The binder, a nanobody (VHH), covered a surface of the GIY-YIG domain-containing protein from Omnitrophica bacterium that spans parts of two helices, a strand and the adjoining loops. This surface mixes aliphatic and aromatic side chains with charged ones. All structures and outcomes described here were predicted by computation, and none was checked by experiment.

Target sequence: MASLNMQGPYVLVPDKIDEVVPAKTPGNYAIGYVADSDFIVRYVGRASTDLNRELKGMVYRLSDCLFFKFSMAKSSKEAFKKECINYHDFGGNTQLKNTGHPVRRNGEEDWKCPCCDV

Starting nanobody sequence: QVQLQESGGGLVQPGGSLRLSCAASGSISNIVIMGWYRQDPGKGRELVALINRASVTYYAGSVKGRFTISRDNAKNTVYLEMSSLKPEDTAVYYCNALTRIGRYGYEDFWGQGTQVTVSS

Folding the sequences together gives this model.
């Protein structure tokens, strides 16, 4: 079964983010809601440098989702790999609110998705 | 700046009900989430309930099933309907408004608080 291997769920507000999420570290997150005690993943993402800040950018971005999970990553490259795994494991853009496959930014052009050829 | 005016607190017996109101005024267009916190003497504030602009709600486990948060957009007012009140619900209740001030920035505004006391 697909697993995020993340901490949470926590309510997606700045105070909770500051309480539980370290700043200035790369990492991964999932945004979703809770149904029947299960966390339902609606969006997956990564932070290349500051997971705390990136999650604050997600507050109220998906109006039906008030919860998040997160995990720290050893590096921005490992965060990219985990975002790809999470994207594919939870159904890609056919099941998630993500509009497409995780993207590469400047300096990341040679990073490979472990799950596909994109 | 956002001003928040709470009302509706009071003294009630266990099992009773109260309705709190919080009217928001001022620069209210950037409010993304409103909610209620409560504070016992000598302790920190505890999140009770939230409601966002799309009326999606969150409740702390200790109040879920007993409290209902709602909003009236025409009046810029949120309500907390509290039922099956217990002595443990005794606290000062504070209204909060979370406003977006940038892509990653938020500012909290608080009411002055309203006392709820549940005792026989």
């Amino acid at each position: 079964m697909a697993s995020l291997n993340m901490q949470g769920p926590y309510v997606l507000v700045p105070d909770k983010i500051d309480e539980v999420v370290p700043a200035k570290t790369p990492g991964n997150y999932a945004i979703g809601y809770v149904a029947d005690s299960d966390f339902i993943v609606r969006y997956v993402g990564r932070a290349s440098t500051d997971l705390n800040r990136e999650l604050k950018g997600m507050v109220y971005r998906l109006s039906d989702c008030l919860f998040f999970k997160f995990s720290m990553a050893k590096s921005s490259k490992e965060a990219f790999k985990k975002e790809c795994i999470n994207y594919h494991d939870f159904g890609g853009n056919t099941q998630l609110k993500n509009t497409g496959h995780p993207v590469r930014r400047n300096g990341e052009e040679d990073w490979k998705c472990p799950c596909c050829d994109v | 700046q956002v001003q928040l005016q709470e009302s509706g607190g009071g003294l009630v017996q266990p099992g009773g009900s109260l309705r709190l109101s919080c009217a928001a005024s001022g620069s209210i267009s950037n409010i993304v989430i409103m909610g209620w916190y409560r504070q016992d003497p000598g302790k920190g504030r505890e999140l009770v309930a939230l409601i966002n602009r799309a009326s999606v709600t969150y409740y702390a486990g200790s109040v879920k099933g007993r409290f209902t948060i709602s909003r009236d957009n025409a009046k810029n007012t949120v309500y907390l309907e509290m039922s099956s009140l217990k002595p443990e619900d005794t606290a000062v209740y504070y209204c909060n408004a979370l406003t977006r001030i940038g892509r990653y920035g938020y500012e909290d505004f608080w009411g002055q608080g309203t006392q709820v006391t549940v005792s026989s």

Residues are numbered sequentially along each chain, without an antibody numbering scheme, and edits always refer to the binder. The starting sequence served as the first working design.

## Trial 1: R53T/Y106F

R53T/Y106F ranked about level with the working design and was not kept. In CDR2, Thr53 hydrogen-bonded to target Tyr60, against which the arginine had packed. In CDR3, Phe106 still lay against target Pro14, Lys56 and Val59 but lost the tyrosine's hydrogen bond to the Lys56 backbone. Either that bond mattered little or the edits offset each other.

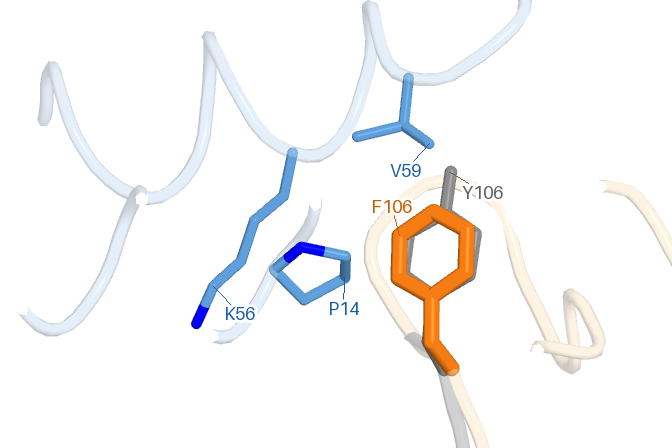
Y106F, with the old side chain in gray, the new one in orange and target Pro14, Lys56 and Val59 in blue. Each close-up shows one of several predicted models, with close polar atoms joined by dashes; the text follows the consensus of the predictions, so the two can differ.

## Trial 2: R53Y/Y58R

R53Y/Y58R underperformed badly in silico and was discarded. The variant could not be placed reliably on the target, so its contacts are unknown. Binder Tyr58, in CDR2, had rested on target Val11 and Phe67, a nonpolar patch that probably suits a charged arginine poorly, although R53Y may share the blame.

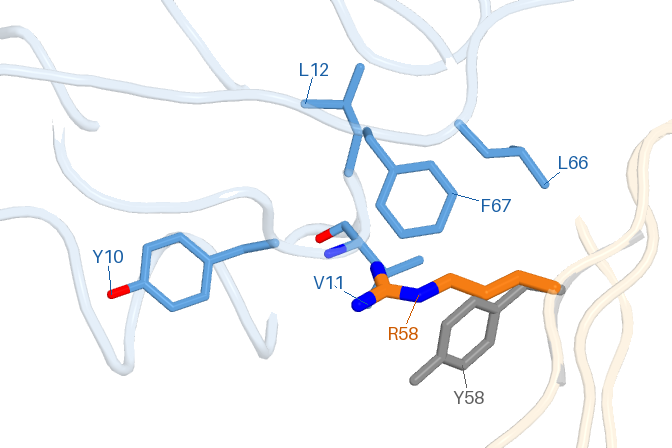
Y58R, with the variant laid onto the earlier design's pose, near target Val11, Leu66 and Phe67.

## Trial 3: Y106E

Y106E ranked far lower and was dropped. Glu106 formed a salt bridge with target Lys56 and still met Pro14, but gave up the Val59 contact and the backbone hydrogen bond. A charge pair apparently could not replace the broad packing of an aromatic ring.

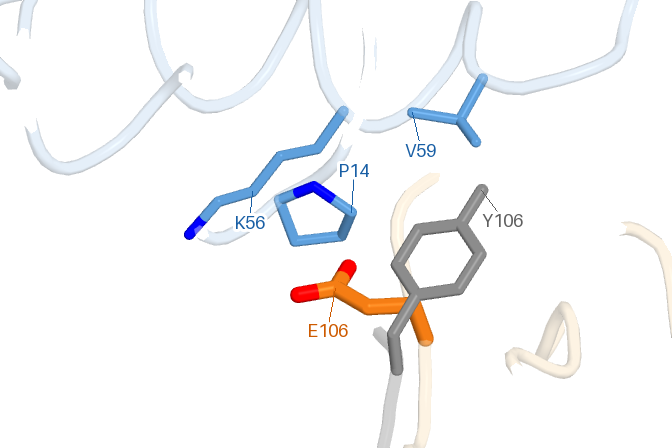
Y106E beside target Pro14, Lys56 and Val59.

## Trial 4: R53F

R53F came out behind in the prediction and was not kept. Phe53 packed against target Tyr60 as the arginine had, and binder Val56 gained a contact with target Asp64. These contacts do not explain the decline.

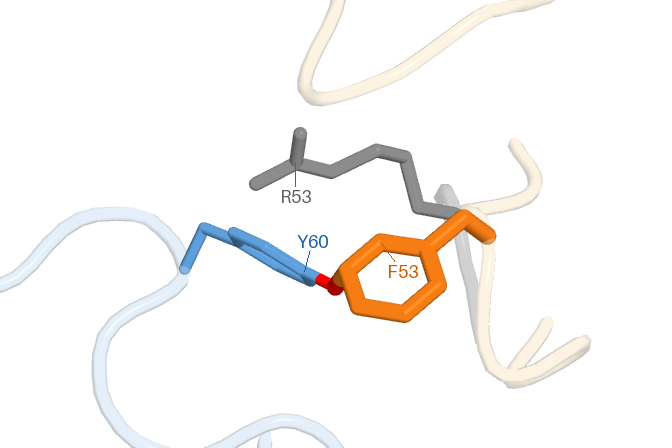
R53F beside target Tyr60.

## Trial 5: Y106D

Y106D was expected to reduce affinity and was set aside. The short aspartate only grazed target Pro14 and Lys56 and no longer reached Val59, again suggesting that the site needs a larger, less polar side chain. The contacts leave unclear why it cost less than glutamate.

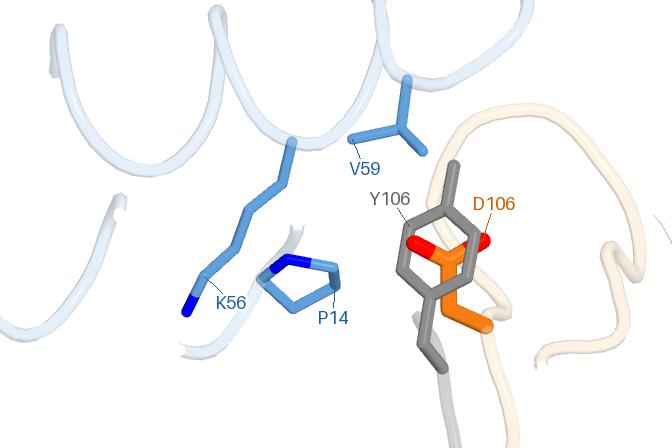
Y106D with target Pro14, Lys56 and Val59.

## Trial 6: V56A/I101Q

V56A/I101Q made little difference in silico, and the working design stood. Ala56, in CDR2, retained the valine's contact with target Leu66, while CDR3 position 101 had no lasting contact before or after. Binder Asn52 gained packing on target Leu66, and binder Ala54 on target Ser63. The valine's extra bulk seemed dispensable.

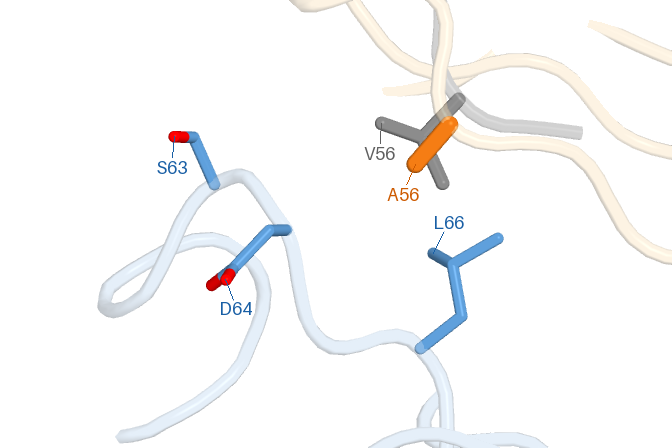
V56A near target Ser63, Asp64 and Leu66.

## Trial 7: Y58F/L98I

Y58F/L98I ranked lower and was not adopted. Phe58 stayed on target Val11 and Phe67, and Ile98, in CDR3, added target Val13 to the leucine's contact with Pro14. Elsewhere, binder Arg100 came against target Arg61 and binder Tyr104 left target Gly57. Bringing two arginines together may have been costly, but neither edit could be singled out.

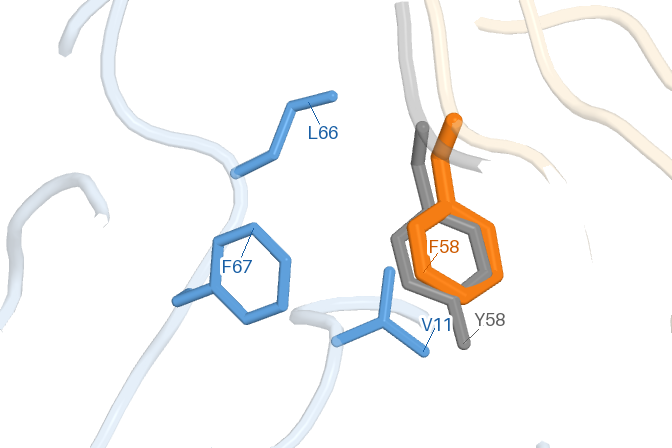
Y58F beside target Val11, Leu66 and Phe67.

## Trial 8: D108N

D108N outperformed the working design in silico and replaced it. Asp108, in CDR3, had sat close to target Asp15, and the neutral asparagine, which only brushed that residue, presumably relieved the repulsion. The interface also shifted: binder Arg100 hydrogen-bonded to target Tyr60, while binder Asn52 and Arg53 stopped packing on it. Binder Ala54 and Val56 gained contacts with target Ser63 and Asp64, respectively.

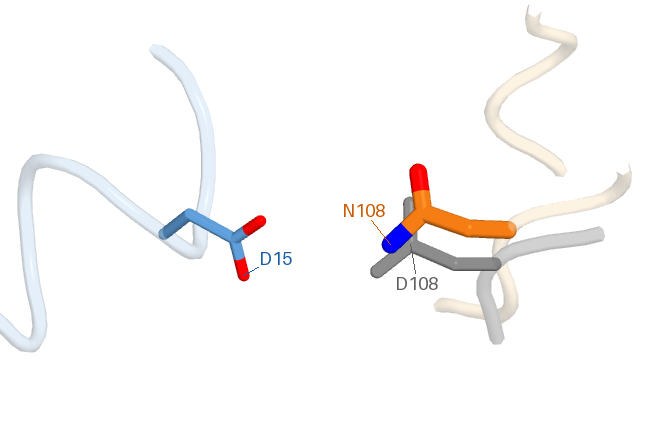
D108N beside target Asp15.

## Trial 9: N52E

N52E came out far behind in the prediction and was discarded. Asn52, in CDR2, had hydrogen-bonded to the backbone of target Ser63, whereas the variant had no dependable binding pose. Glutamate is longer, is charged and cannot donate a side-chain hydrogen bond, any of which could make it a poor fit against this loop.

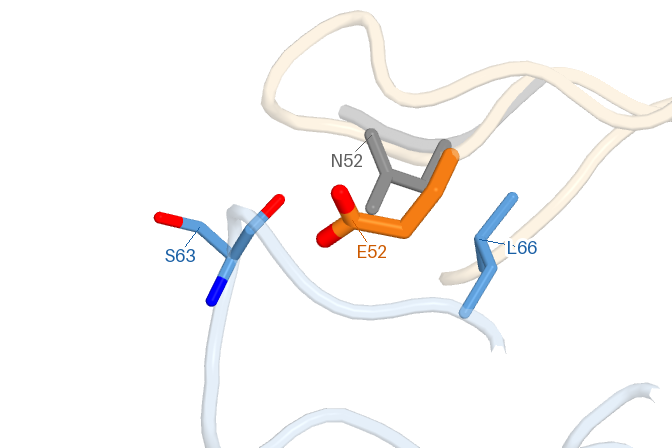
N52E, with the variant laid onto the earlier design's pose, near target Ser63 and Leu66.

## Trial 10: V56A/T99V

V56A/T99V was expected to enhance affinity and became the working design. Ala56 kept the valine's contacts with target Asp64 and Leu66, and CDR3 position 99 made no consistent contact as either residue. The contacts thus offer no explanation. Valine might have stabilized CDR3, or alanine eased the fit of CDR2, but neither edit was tried alone.

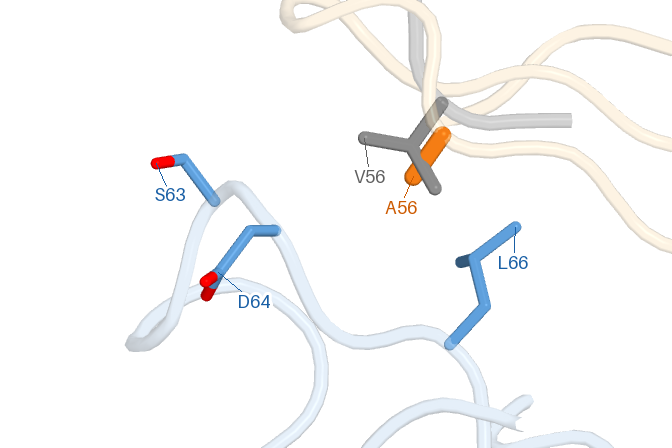
V56A with target Ser63, Asp64 and Leu66.

## Trial 11: I28T

I28T left the ranking essentially unchanged and was not kept. Neither isoleucine nor threonine at this CDR1 position engaged the target steadily, which fits the lack of an effect.

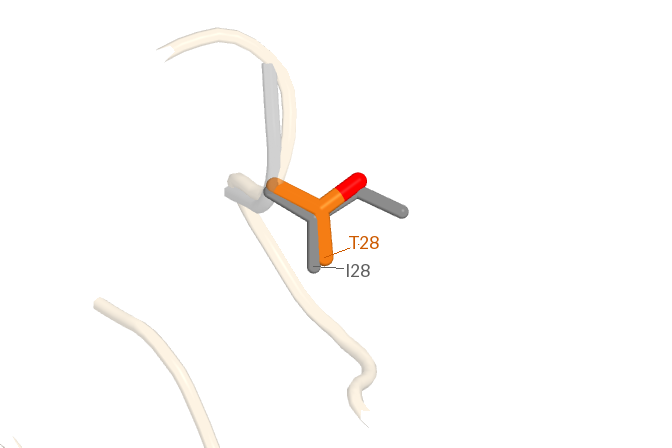
I28T, with no target residue close enough to be drawn.

## Trial 12: I28T/A54G

I28T/A54G ranked higher, and both edits were carried forward. Thr28 again stayed clear of the target and had been neutral alone, so the gain probably came from A54G in CDR2. Gly54 only skimmed target Ser63, where the alanine had packed. However, binder Asn52 now hydrogen-bonded to the backbone of target Cys65, binder Ala56 packed on Cys65, and binder Ile33 reached target Leu66. Glycine's small size and flexibility may have let CDR2 settle against the target loop.

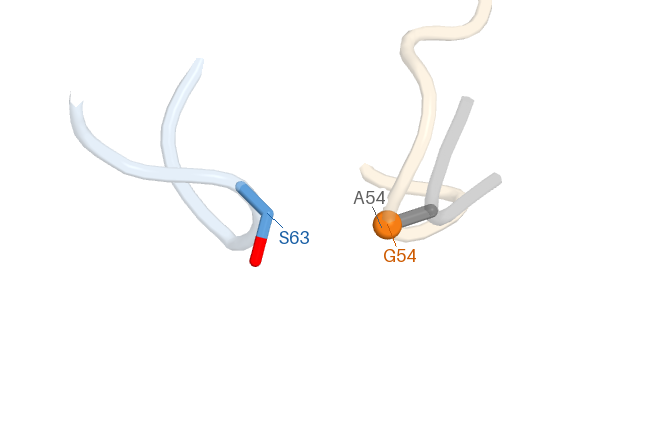
A54G beside target Ser63.

## Trial 13: A56N/Y104P

A56N/Y104P underperformed by a wide margin in silico and was dropped. Asn56 kept the alanine's packing on target Asp64 and Cys65, adding Leu66 and a hydrogen bond to the Asp64 backbone. In CDR3, Pro104 met target Lys56 in place of Arg53 and Gly57, and binder Tyr106 lost a contact it had acquired with target Tyr60. Proline may have distorted CDR3, or asparagine may have crowded CDR2.

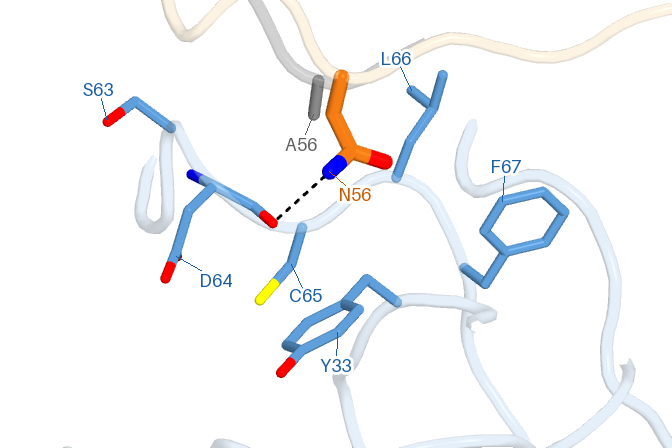
A56N near target Ser63, Asp64, Cys65 and Leu66.

## Trial 14: A56L

A56L was expected to reduce affinity sharply and was not kept. Leu56 touched target Leu66 as well as Asp64 and Cys65, but binder Ile33 lost its own contact with Leu66. Valine had been accommodated in earlier designs, so the longer leucine may have exceeded the available room and displaced a useful neighbor.

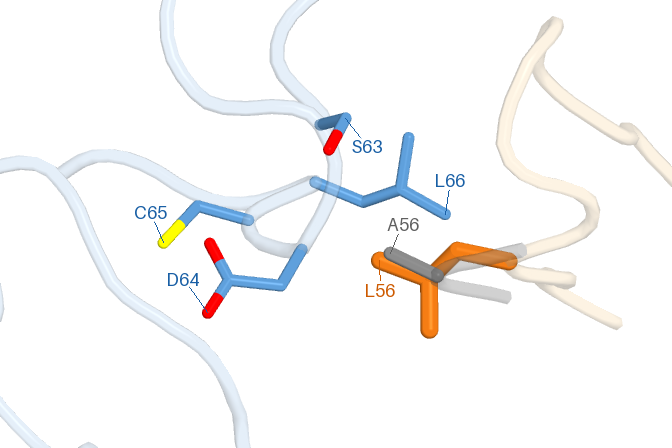
A56L among target Ser63, Asp64, Cys65 and Leu66.

## Trial 15: Y104N

Y104N came out about even in the prediction, leaving the working design in place. Asn104 still packed on target Arg53 and traded the tyrosine's Gly57 contact for a hydrogen bond to the Arg53 backbone. An aromatic ring appeared to be optional at this spot on the helix.

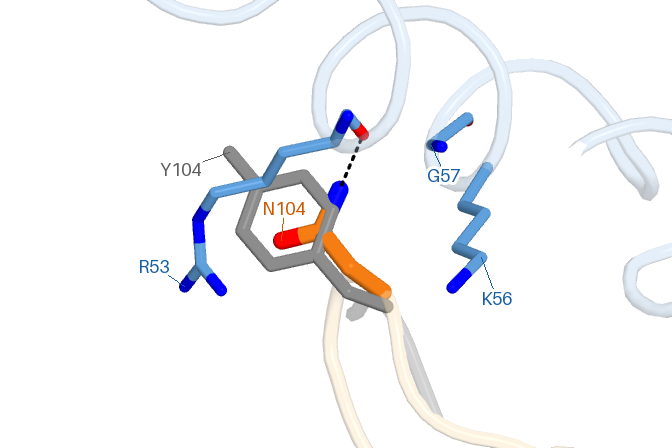
Y104N beside target Arg53, Lys56 and Gly57.

## Trial 16: G54N/R100I

G54N/R100I ranked much lower and was discarded. Asn54 packed on target Ser63, but the contacts that had arrived with glycine disappeared: binder Asn52 and Ala56 with target Cys65, and binder Ile33 with target Leu66. Ile100 lay against target Tyr60 without the arginine's hydrogen bond. Either loss could have driven the result.

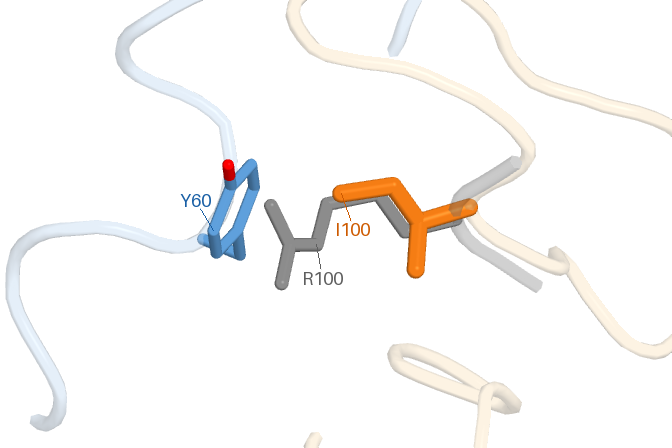
R100I beside target Tyr60.

## Trial 17: I33L/Y58W

I33L/Y58W underperformed in silico and was set aside. In CDR1, Leu33 exchanged firm packing on target Leu66 for glancing contacts with Leu12, Val13, Val59 and Leu66. Trp58 remained on target Val11 and Phe67, while binder Ala56 lost target Cys65. Both edits preserved chemical character, so shape was the likely problem, in one or both.

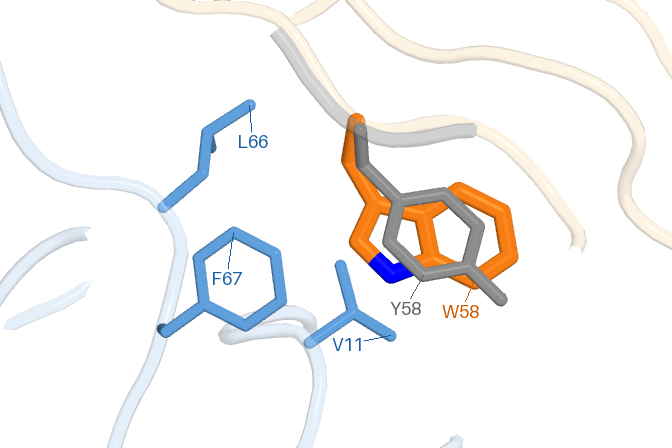
Y58W beside target Val11, Leu66 and Phe67.

## Trial 18: S55G/Y106R

S55G/Y106R came out well behind in the prediction and was not adopted. Gly55, in CDR2, lost the serine's faint contact with target Ser63. Arg106 hydrogen-bonded to the backbone of target Lys56, Gly57 and Val59 and packed on Pro14 and Val59, but no longer on Lys56 or Tyr60. Binder residues 52 to 54 gained contacts with target Tyr60, while CDR2 left Cys65 and binder Ile33 left Leu66. The added hydrogen bonds apparently did not offset this rearrangement, to which either edit may have contributed.

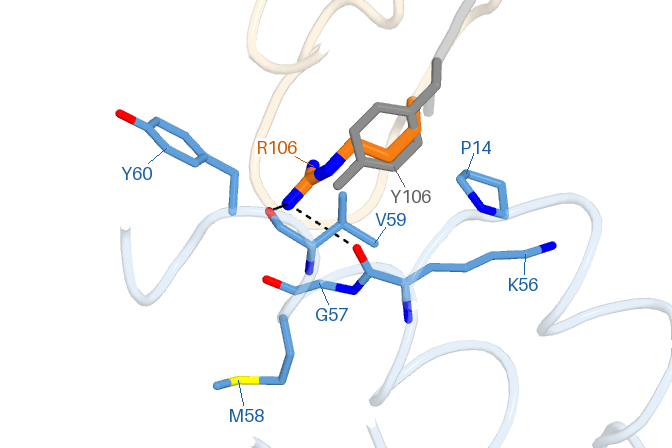
Y106R among target Pro14, Lys56, Gly57, Val59 and Tyr60.

## The final design

The best design was that of trial 12, which carried I28T/A54G/V56A/T99V/D108N. It ranked far higher than the starting nanobody, and its interface was predicted with confidence.

Final nanobody sequence: QVQLQESGGGLVQPGGSLRLSCAASGSTSNIVIMGWYRQDPGKGRELVALINRGSATYYAGSVKGRFTISRDNAKNTVYLEMSSLKPEDTAVYYCNALVRIGRYGYENFWGQGTQVTVSS

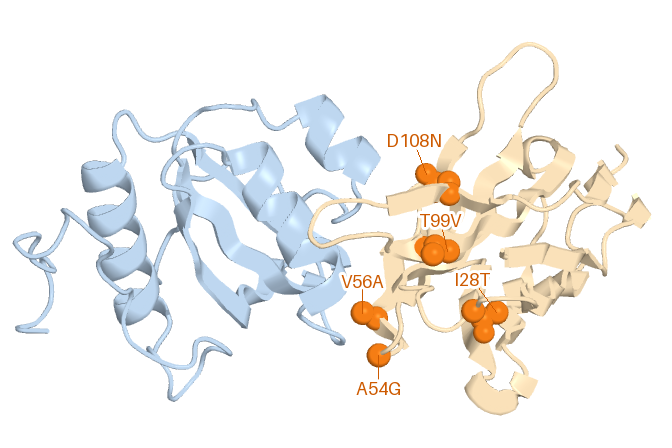
The whole final complex, with the target in pale blue, the binder in pale orange and the side chains that differ from the start as orange spheres.

On the target's helices, the predictions favored an aromatic ring at binder position 106. Tyrosine there covered target Pro14, Lys56, Val59 and Tyr60, and every variant with a charged replacement fared worse. Binder Leu98 also rested on target Pro14, while binder Val32 and Arg100 met target Tyr60. Binder position 104 accepted tyrosine or asparagine, and position 108 did better with a neutral amide than with an acid facing target Asp15.

Along the target loop and strand from Ser63 to Phe67, the predictions favored a compact CDR2: Asn52 for its hydrogen bond to the target backbone, glycine at 54 and a small residue such as alanine at 56. Binder Ile33 against target Leu66 and binder Tyr58 against target Val11 and Phe67 completed the nonpolar packing, and variants that altered them ranked lower, though always alongside a second edit.

The predictions argued against acids at binder positions 52, 106 and 108 and against a bulky side chain at 56. New salt bridges or hydrogen bonds generally did not pay in the models when they came at the cost of this packing.